# An antibody Fv against a bacterial DUF3791 protein

The site on this bacterial DUF3791 domain-containing protein poses a mixed chemical problem. Acidic side chains lie among methionines and a tyrosine, on short helices and the loops between them, so a binder has to accommodate charge, nonpolar surface and exposed backbone together. All structures and binding outcomes here come from computation, not experiment.

Target sequence: MNANPILLQKKYARVIEAFAQKAGLTLDNALDYFYHSEVYRLVREGVSDMHCMSDAYLADELMEEYQNG

Starting Fv: VH: QVQLQQSGPGLVKPSQTLSLTCGISGDSITSEGVFWNWLRQSPSRGLEWLGRTYYNTGWTNDYAVSMKSRITINPDTSRNQFSLQLNSVTPEDTAVYYCARLRVLLRGRGSYAFDVWGRGTLVTVSS VL: QSVLTQPPSASGTPGQRVTISCSGSSSNIGLSYPNWYQQVPGKPPKLLIYYKFKRPSGVSDRFSGSKSGTSASLAISGLQSEDEADYYCEARDISSGRRVFGGGTKLTVL

Predicted starting complex, target first:
């Protein structure tokens, strides 16, 4: 799926918000973490099938990365 | 244990439709983060990915470009199974057909692999 | 024509170390780690190596992988007769948007 840049940015915002709630982080800290994460790289580059996943799935993936790493 | 059970006829005449079904036990066809795939294998072409179906707030299908005009993959949640239909077959479509689950093996790392496979169905396209 | 290129065959004697190559491109192996599968005749493929060369439970540590640039290798140390099988590499290819396989390598244990 070729992503519209605006729609992709909106998706990222939703994922960051969900992650912040799960991790007990401020939105600023969650945003900083997301844009330096492996999850972000994989979704951005489309090099795995992760870019096909829902906001909730990606937030869970990001939480898993955060807790282990 | 997750198992995939394939069924369908092994002989199809040219120009007809090849139809196979893959039943899933030990997992749900709507499991998040899981892709349900059809592949095939022949001596001349090796392993070839045909397409997939997956659930993400709704159903999405992805098909190999070479197959798009002839292929349909349909999920059936009530039976926990998914099907393959390949139209207008020729002898070049003779192969062993596999269904397989693609899923993440290492959470947070985007490591997807085909971890469970059906036993395979030899489909011969011949008059 | 396979998007990922493997030698059609390989051979070794028991106890030897054998390697099987998989050549890809910047749109697949250049961006991610390939998976490896073993296929015994008459059976479906079985996952052997994934991610940075990890092995599923039950797969011998005699199997290992490596990657350099757009190429990858599967190594089998201490070769045994049951290693005689076909071996496939697989990766997601972003130019086609699908997962692609190598042509396979038939390993013969002499």

Numbering is sequential along each chain rather than by an antibody scheme. Each variant is built on, and compared with, the reference: the best design so far.

At the start, heavy-chain R52 and light-chain R92 and R99 form salt bridges with target D49. Heavy-chain CDR-H1 and CDR-H2 cover target C52 to S54, and CDR-H3 reaches target Y57 and E61.

## Heavy-chain E32→F + G108→K + R109→V

Versus the reference, this variant is predicted to be the weaker binder, and it yields no reliable pose. Phenylalanine cannot keep the hydrogen bond from heavy-chain E32 to target S54, and lysine may constrain the G108 backbone that bonds to target E61. R109 only grazes the target. The individual effects cannot be separated.

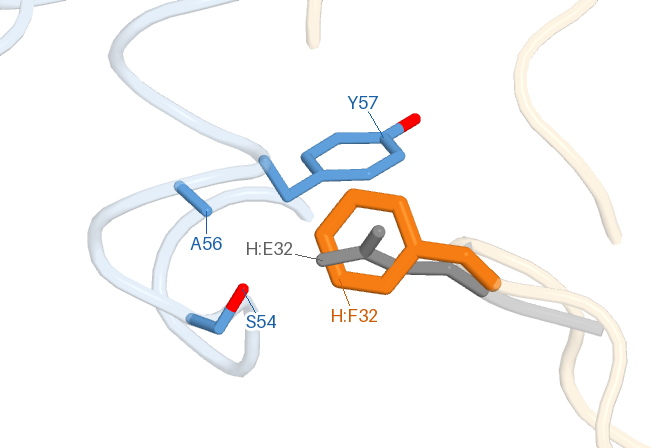
Heavy-chain E32→F, laid onto the earlier pose, near target S54, A56 and Y57, with the old side chain gray, the new one orange and target residues blue. Each close-up shows one of several predicted models, with close polar atoms joined by dashes; the text counts only contacts that most of the models share.

## Heavy-chain G33→N + S111→H + Y112→L

With these mutations, modelled association seems to improve, and the variant becomes the reference. Where glycine hardly met the target, heavy-chain N33 packs against target M53 and Y57 and hydrogen-bonds to S54, including its backbone. Heavy-chain L112 gives up the tyrosine's bond to target Y57 and lies against D49 and M53, while H111 makes no stable contact. The new amide is a plausible contributor, though this variant does not isolate it.

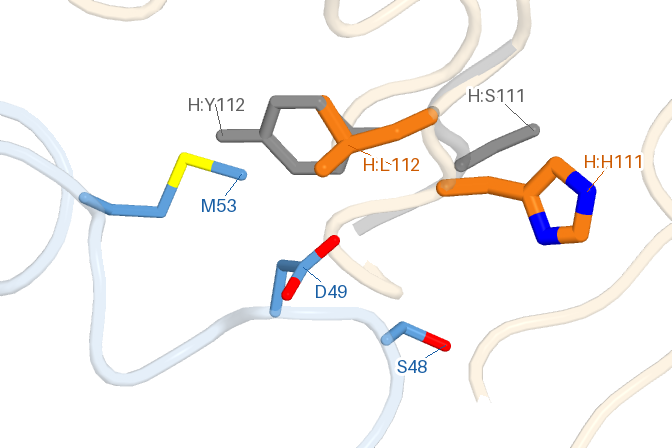
Heavy-chain Y112→L and S111→H, with the old binder laid onto the new pose, near target S48, D49 and M53.

## Heavy-chain R52→F

Following R52→F, predicted binding is reduced, and no dependable pose emerges. The arginine pairs with target D49, and an uncharged ring presumably leaves that carboxylate less well compensated.

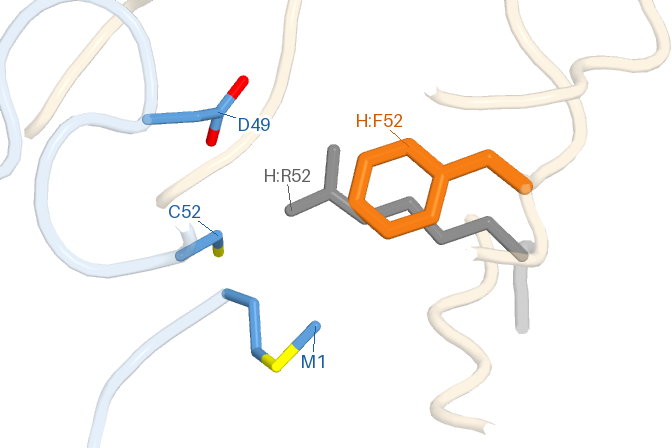
Heavy-chain R52→F near target M1, D49 and C52.

## Heavy-chain L102→I

The L102→I variant is predicted to bind more weakly than the reference. Leucine only brushes target D49, isoleucine makes no lasting contact, and light-chain L31 loses its packing on target V47. These small changes explain little; branching nearer the backbone may reshape CDR-H3.

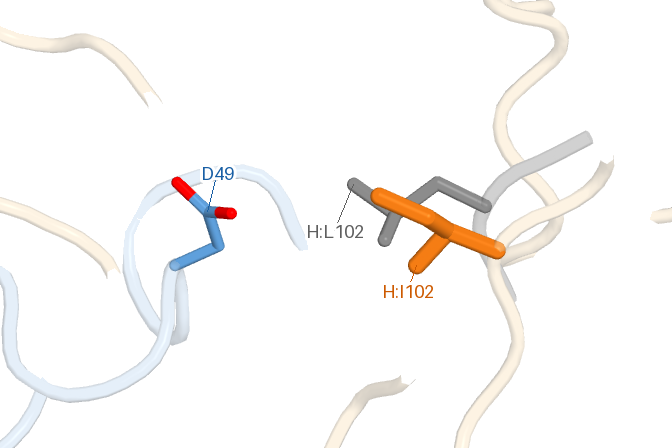
Heavy-chain L102→I near target D49.

## Heavy-chain N33→Q + G110→N + light-chain R99→V

With this combination, computed association seems to deteriorate. Heavy-chain Q33 still touches target Y57, but both it and heavy-chain E32 lose hydrogen bonding to target S54. Light-chain V99 cannot form the salt bridge to target D49. Heavy-chain N110 packs against target M50 and M53 in place of glycine's backbone bond to Y57, apparently too little to offset the polar losses.

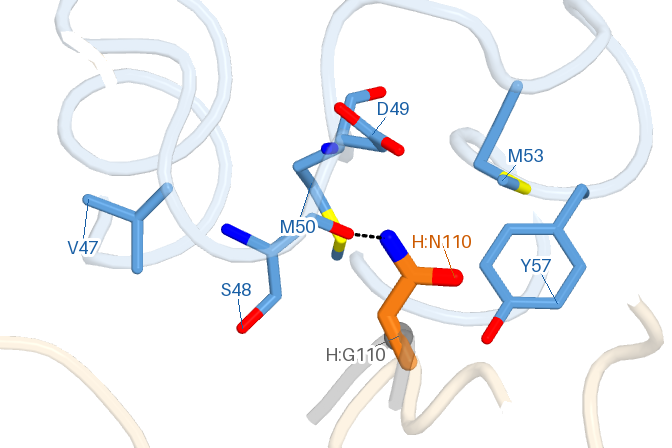
Heavy-chain G110→N near target V47 to M50, M53 and Y57.

## Heavy-chain N56→T

Following N56→T, modelled binding is sharply reduced, with no trustworthy pose. The asparagine bonds to the backbone of target C52 and rests against S54. Shorter, branched threonine may fit this spot poorly.

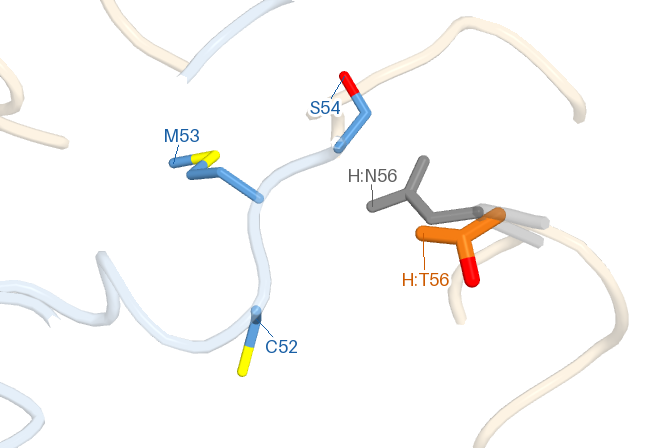
Heavy-chain N56→T near target C52, M53 and S54.

## Heavy-chain E32→S + R52→V + light-chain R99→K

Versus the reference, this variant is expected to be a far weaker binder, and its pose is unresolved. It shortens a hydrogen-bonding partner of target S54 and replaces arginines paired with target D49. The loss agrees with heavy-chain R52→F, although any of the mutations could contribute.

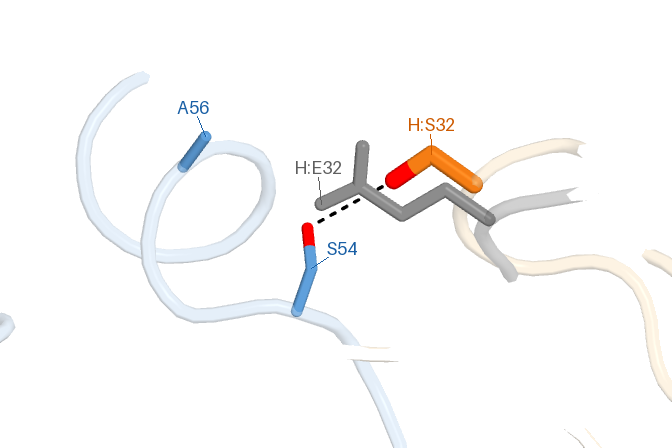
Heavy-chain E32→S near target S54 and A56.

## Heavy-chain V104→F + G110→N + light-chain R98→Y

With these mutations, predicted association seems to weaken, and no convincing pose is found. Heavy-chain V104 packs against target M53 and Y57, and G110 bonds to Y57 through its backbone, so enlarging both may crowd that patch. Light-chain R98 has no persistent target contact to lose.

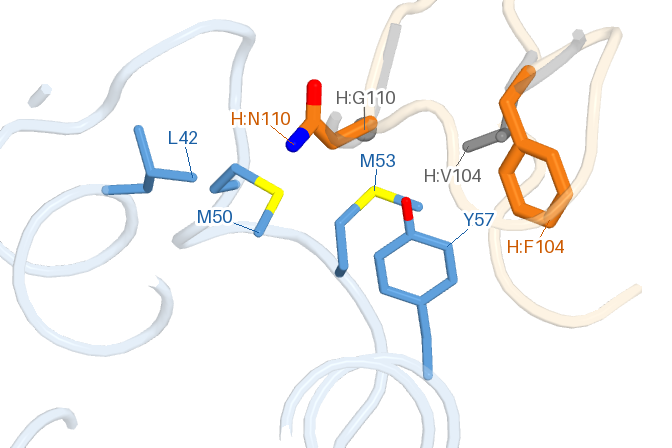
Heavy-chain G110→N and V104→F near target L42, M50, M53 and Y57.

## Heavy-chain N33→K

Following N33→K, computed binding is greatly reduced, and the complex cannot be placed reliably. Asparagine can both donate and accept hydrogen bonds at target S54, whereas lysine is longer, charged and only a donor. Together with the glutamine variant, this suggests that a short amide fits here.

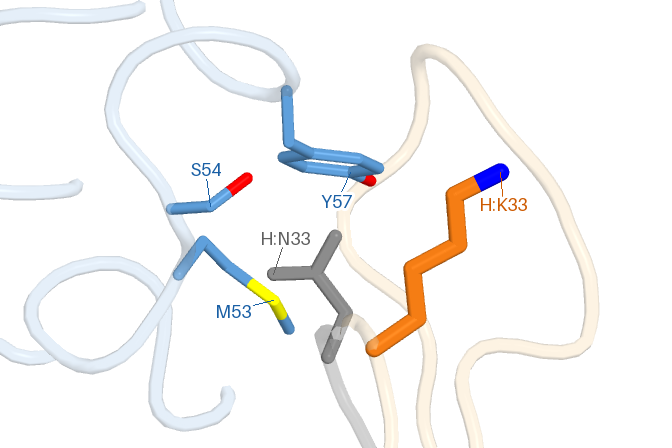
Heavy-chain N33→K, laid onto the earlier pose, near target M53, S54 and Y57.

## Heavy-chain G110→H

The G110→H variant is predicted to be the stronger binder and replaces the reference. Glycine offers only a backbone bond to target Y57. Histidine packs against target S48, M50, M53 and Y57, and hydrogen-bonds to Y57 and the S48 backbone. A ring with polar nitrogens seems to suit this mixed surface, even though heavy-chain R107 loses a salt bridge to target D60. Asparagine here appears only in combinations, so the two cannot be compared directly.

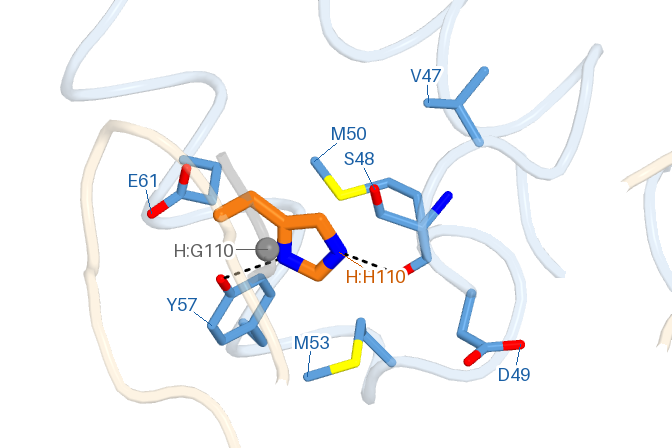
Heavy-chain G110→H near target V47 to M50, M53, Y57 and E61.

## Heavy-chain N56→D + light-chain S32→N + R99→K

With this set, modelled association seems to deteriorate badly, leaving no credible pose. Aspartate lacks the side-chain donor that heavy-chain N56 can offer the backbone of target C52, and it brings negative charge near target D55. Lysine may not reproduce the pairing of light-chain R99 with target D49. Light-chain S32 only skims target S48.

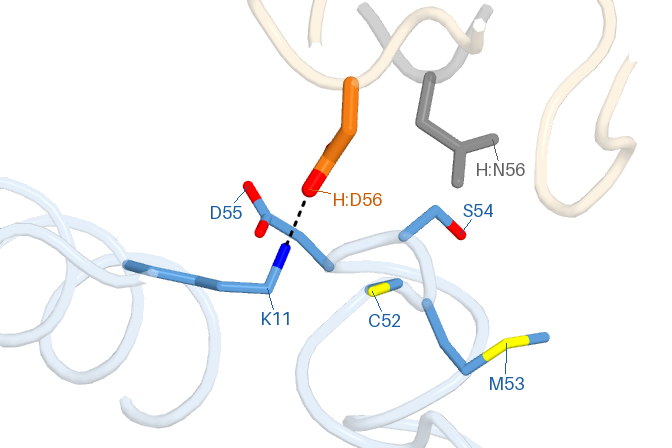
Heavy-chain N56→D near target K11 and C52 to D55.

## Light-chain R92→L

Following R92→L, predicted binding falls steeply. Leucine keeps the packing against target S48 and D49 but loses the D49 salt bridge and the hydrogen bond to the backbone of target G46. Extra heavy-chain packing on target M53 evidently does not replace what the guanidinium group supplies.

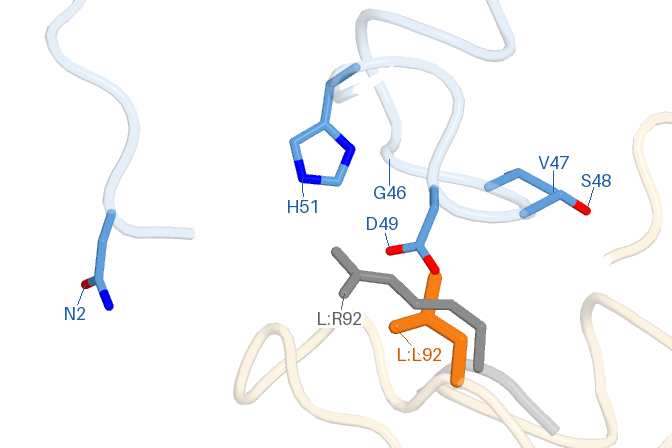
Light-chain R92→L near target N2, G46 to D49 and H51.

## Heavy-chain Y54→W + L106→E + light-chain I94→S

Versus the reference, this variant is predicted to bind more strongly, and it is carried forward. Heavy-chain W54 keeps tyrosine's packing on target C52 and extends to M1. Light-chain S94 bonds through its backbone to target N2, where isoleucine only brushed E45 to V47. Heavy-chain framework residue D62 also engages target M1, while heavy-chain E106, like the leucine before it, makes no stable contact.

Engaging the target's N-terminus may explain the gain, but no single mutation can be credited. Heavy-chain N56 loses its bond to target C52, so that bond alone may not explain the position's sensitivity.

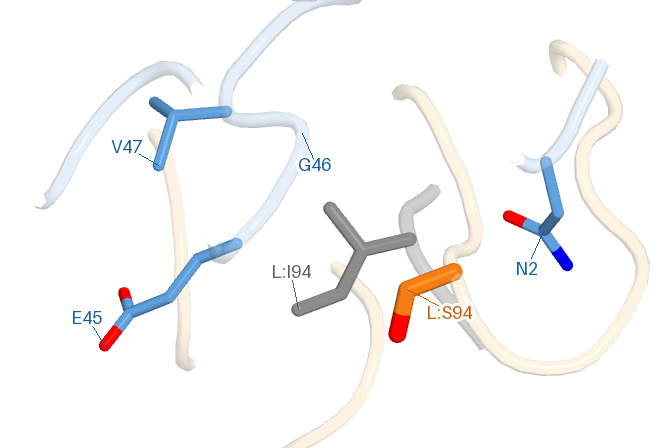
Light-chain I94→S near target N2, E45, G46 and V47.

## Light-chain R92→L in the new reference

With R92→L in this background, computed association again seems to deteriorate severely. The arginine now also hydrogen-bonds to target N2 and the M1 backbone. Leucine loses these along with the G46 bond and D49 salt bridge, and heavy-chain D62 releases target M1. The repeated result points to a need for arginine's polar tip.

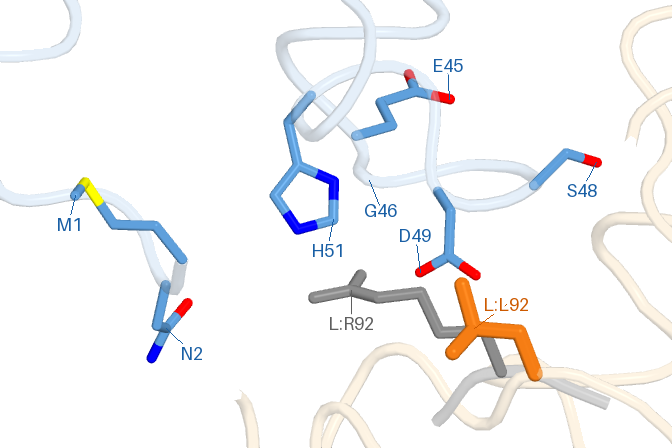
Light-chain R92→L near target M1, N2, E45, G46, S48, D49 and H51.

## Heavy-chain N56→D + light-chain L31→R + R99→K

Following these mutations, modelled binding is much reduced. Heavy-chain D56 still rests on target S54, but light-chain K99 scarcely reaches target D49, suggesting that positive charge alone does not secure the salt bridge. Light-chain R31 makes no steady contact, and heavy-chain W54 and light-chain R92 lose their hold on the target's N-terminus. The cost cannot be apportioned.

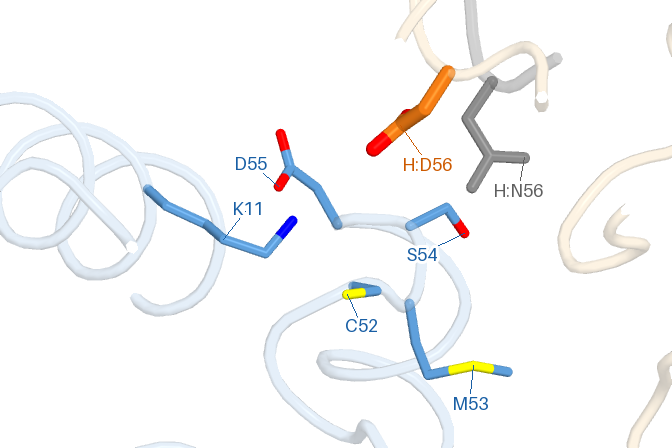
Heavy-chain N56→D near target K11 and C52 to D55.

## Light-chain L31→R

Alone, L31→R is expected to give a far weaker binder than the reference. Both side chains only graze target E45 and V47, and the arginine forms no salt bridge with E45. Light-chain R92 and S94 lose their hydrogen bonds to target N2, so the harm may be indirect.

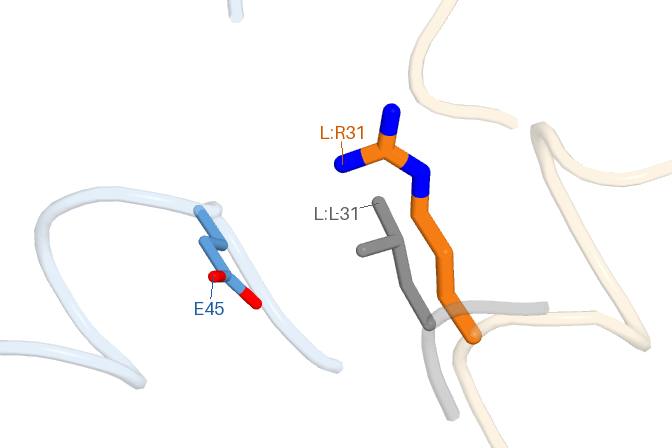
Light-chain L31→R near target E45.

## The resulting design and what the target wants

The best design carries heavy-chain G33→N + Y54→W + L106→E + G110→H + S111→H + Y112→L and light-chain I94→S. It is predicted to bind far better than the start, with moderate confidence in the modelled interface.

Final Fv: VH: QVQLQQSGPGLVKPSQTLSLTCGISGDSITSENVFWNWLRQSPSRGLEWLGRTWYNTGWTNDYAVSMKSRITINPDTSRNQFSLQLNSVTPEDTAVYYCARLRVLERGRHHLAFDVWGRGTLVTVSS VL: QSVLTQPPSASGTPGQRVTISCSGSSSNIGLSYPNWYQQVPGKPPKLLIYYKFKRPSGVSDRFSGSKSGTSASLAISGLQSEDEADYYCEARDSSSGRRVFGGGTKLTVL

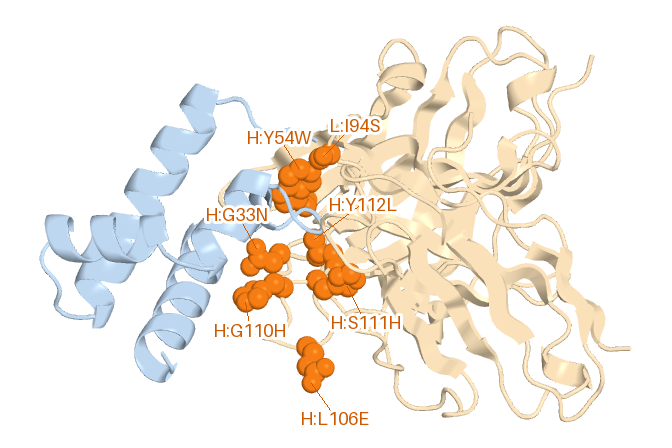
The final complex, with the target pale blue, the binder pale orange and side chains that differ from the start as orange spheres.

The predictions favor arginines around target D49: heavy-chain R52 and light-chain R92, each tested singly, and probably light-chain R99, changed only in combinations. Heavy-chain R107 pairs with target D60 and E61, though it is never varied.

Around target S54, they favor short, neutral amides at heavy-chain 33 and 56, with heavy-chain E32 adding a hydrogen bond. Near target M50 they favor histidine over glycine at heavy-chain 110. Heavy-chain L112 against target M53, and heavy-chain W54 and light-chain S94 at the target's N-terminus, have support only as parts of combinations.

The predictions argue against hydrophobic replacements for the arginines at target D49, and against lysine at heavy-chain 33 or threonine at heavy-chain 56. They also favor keeping the leucines at heavy-chain 102 and light-chain 31, which seem to matter despite making little direct contact.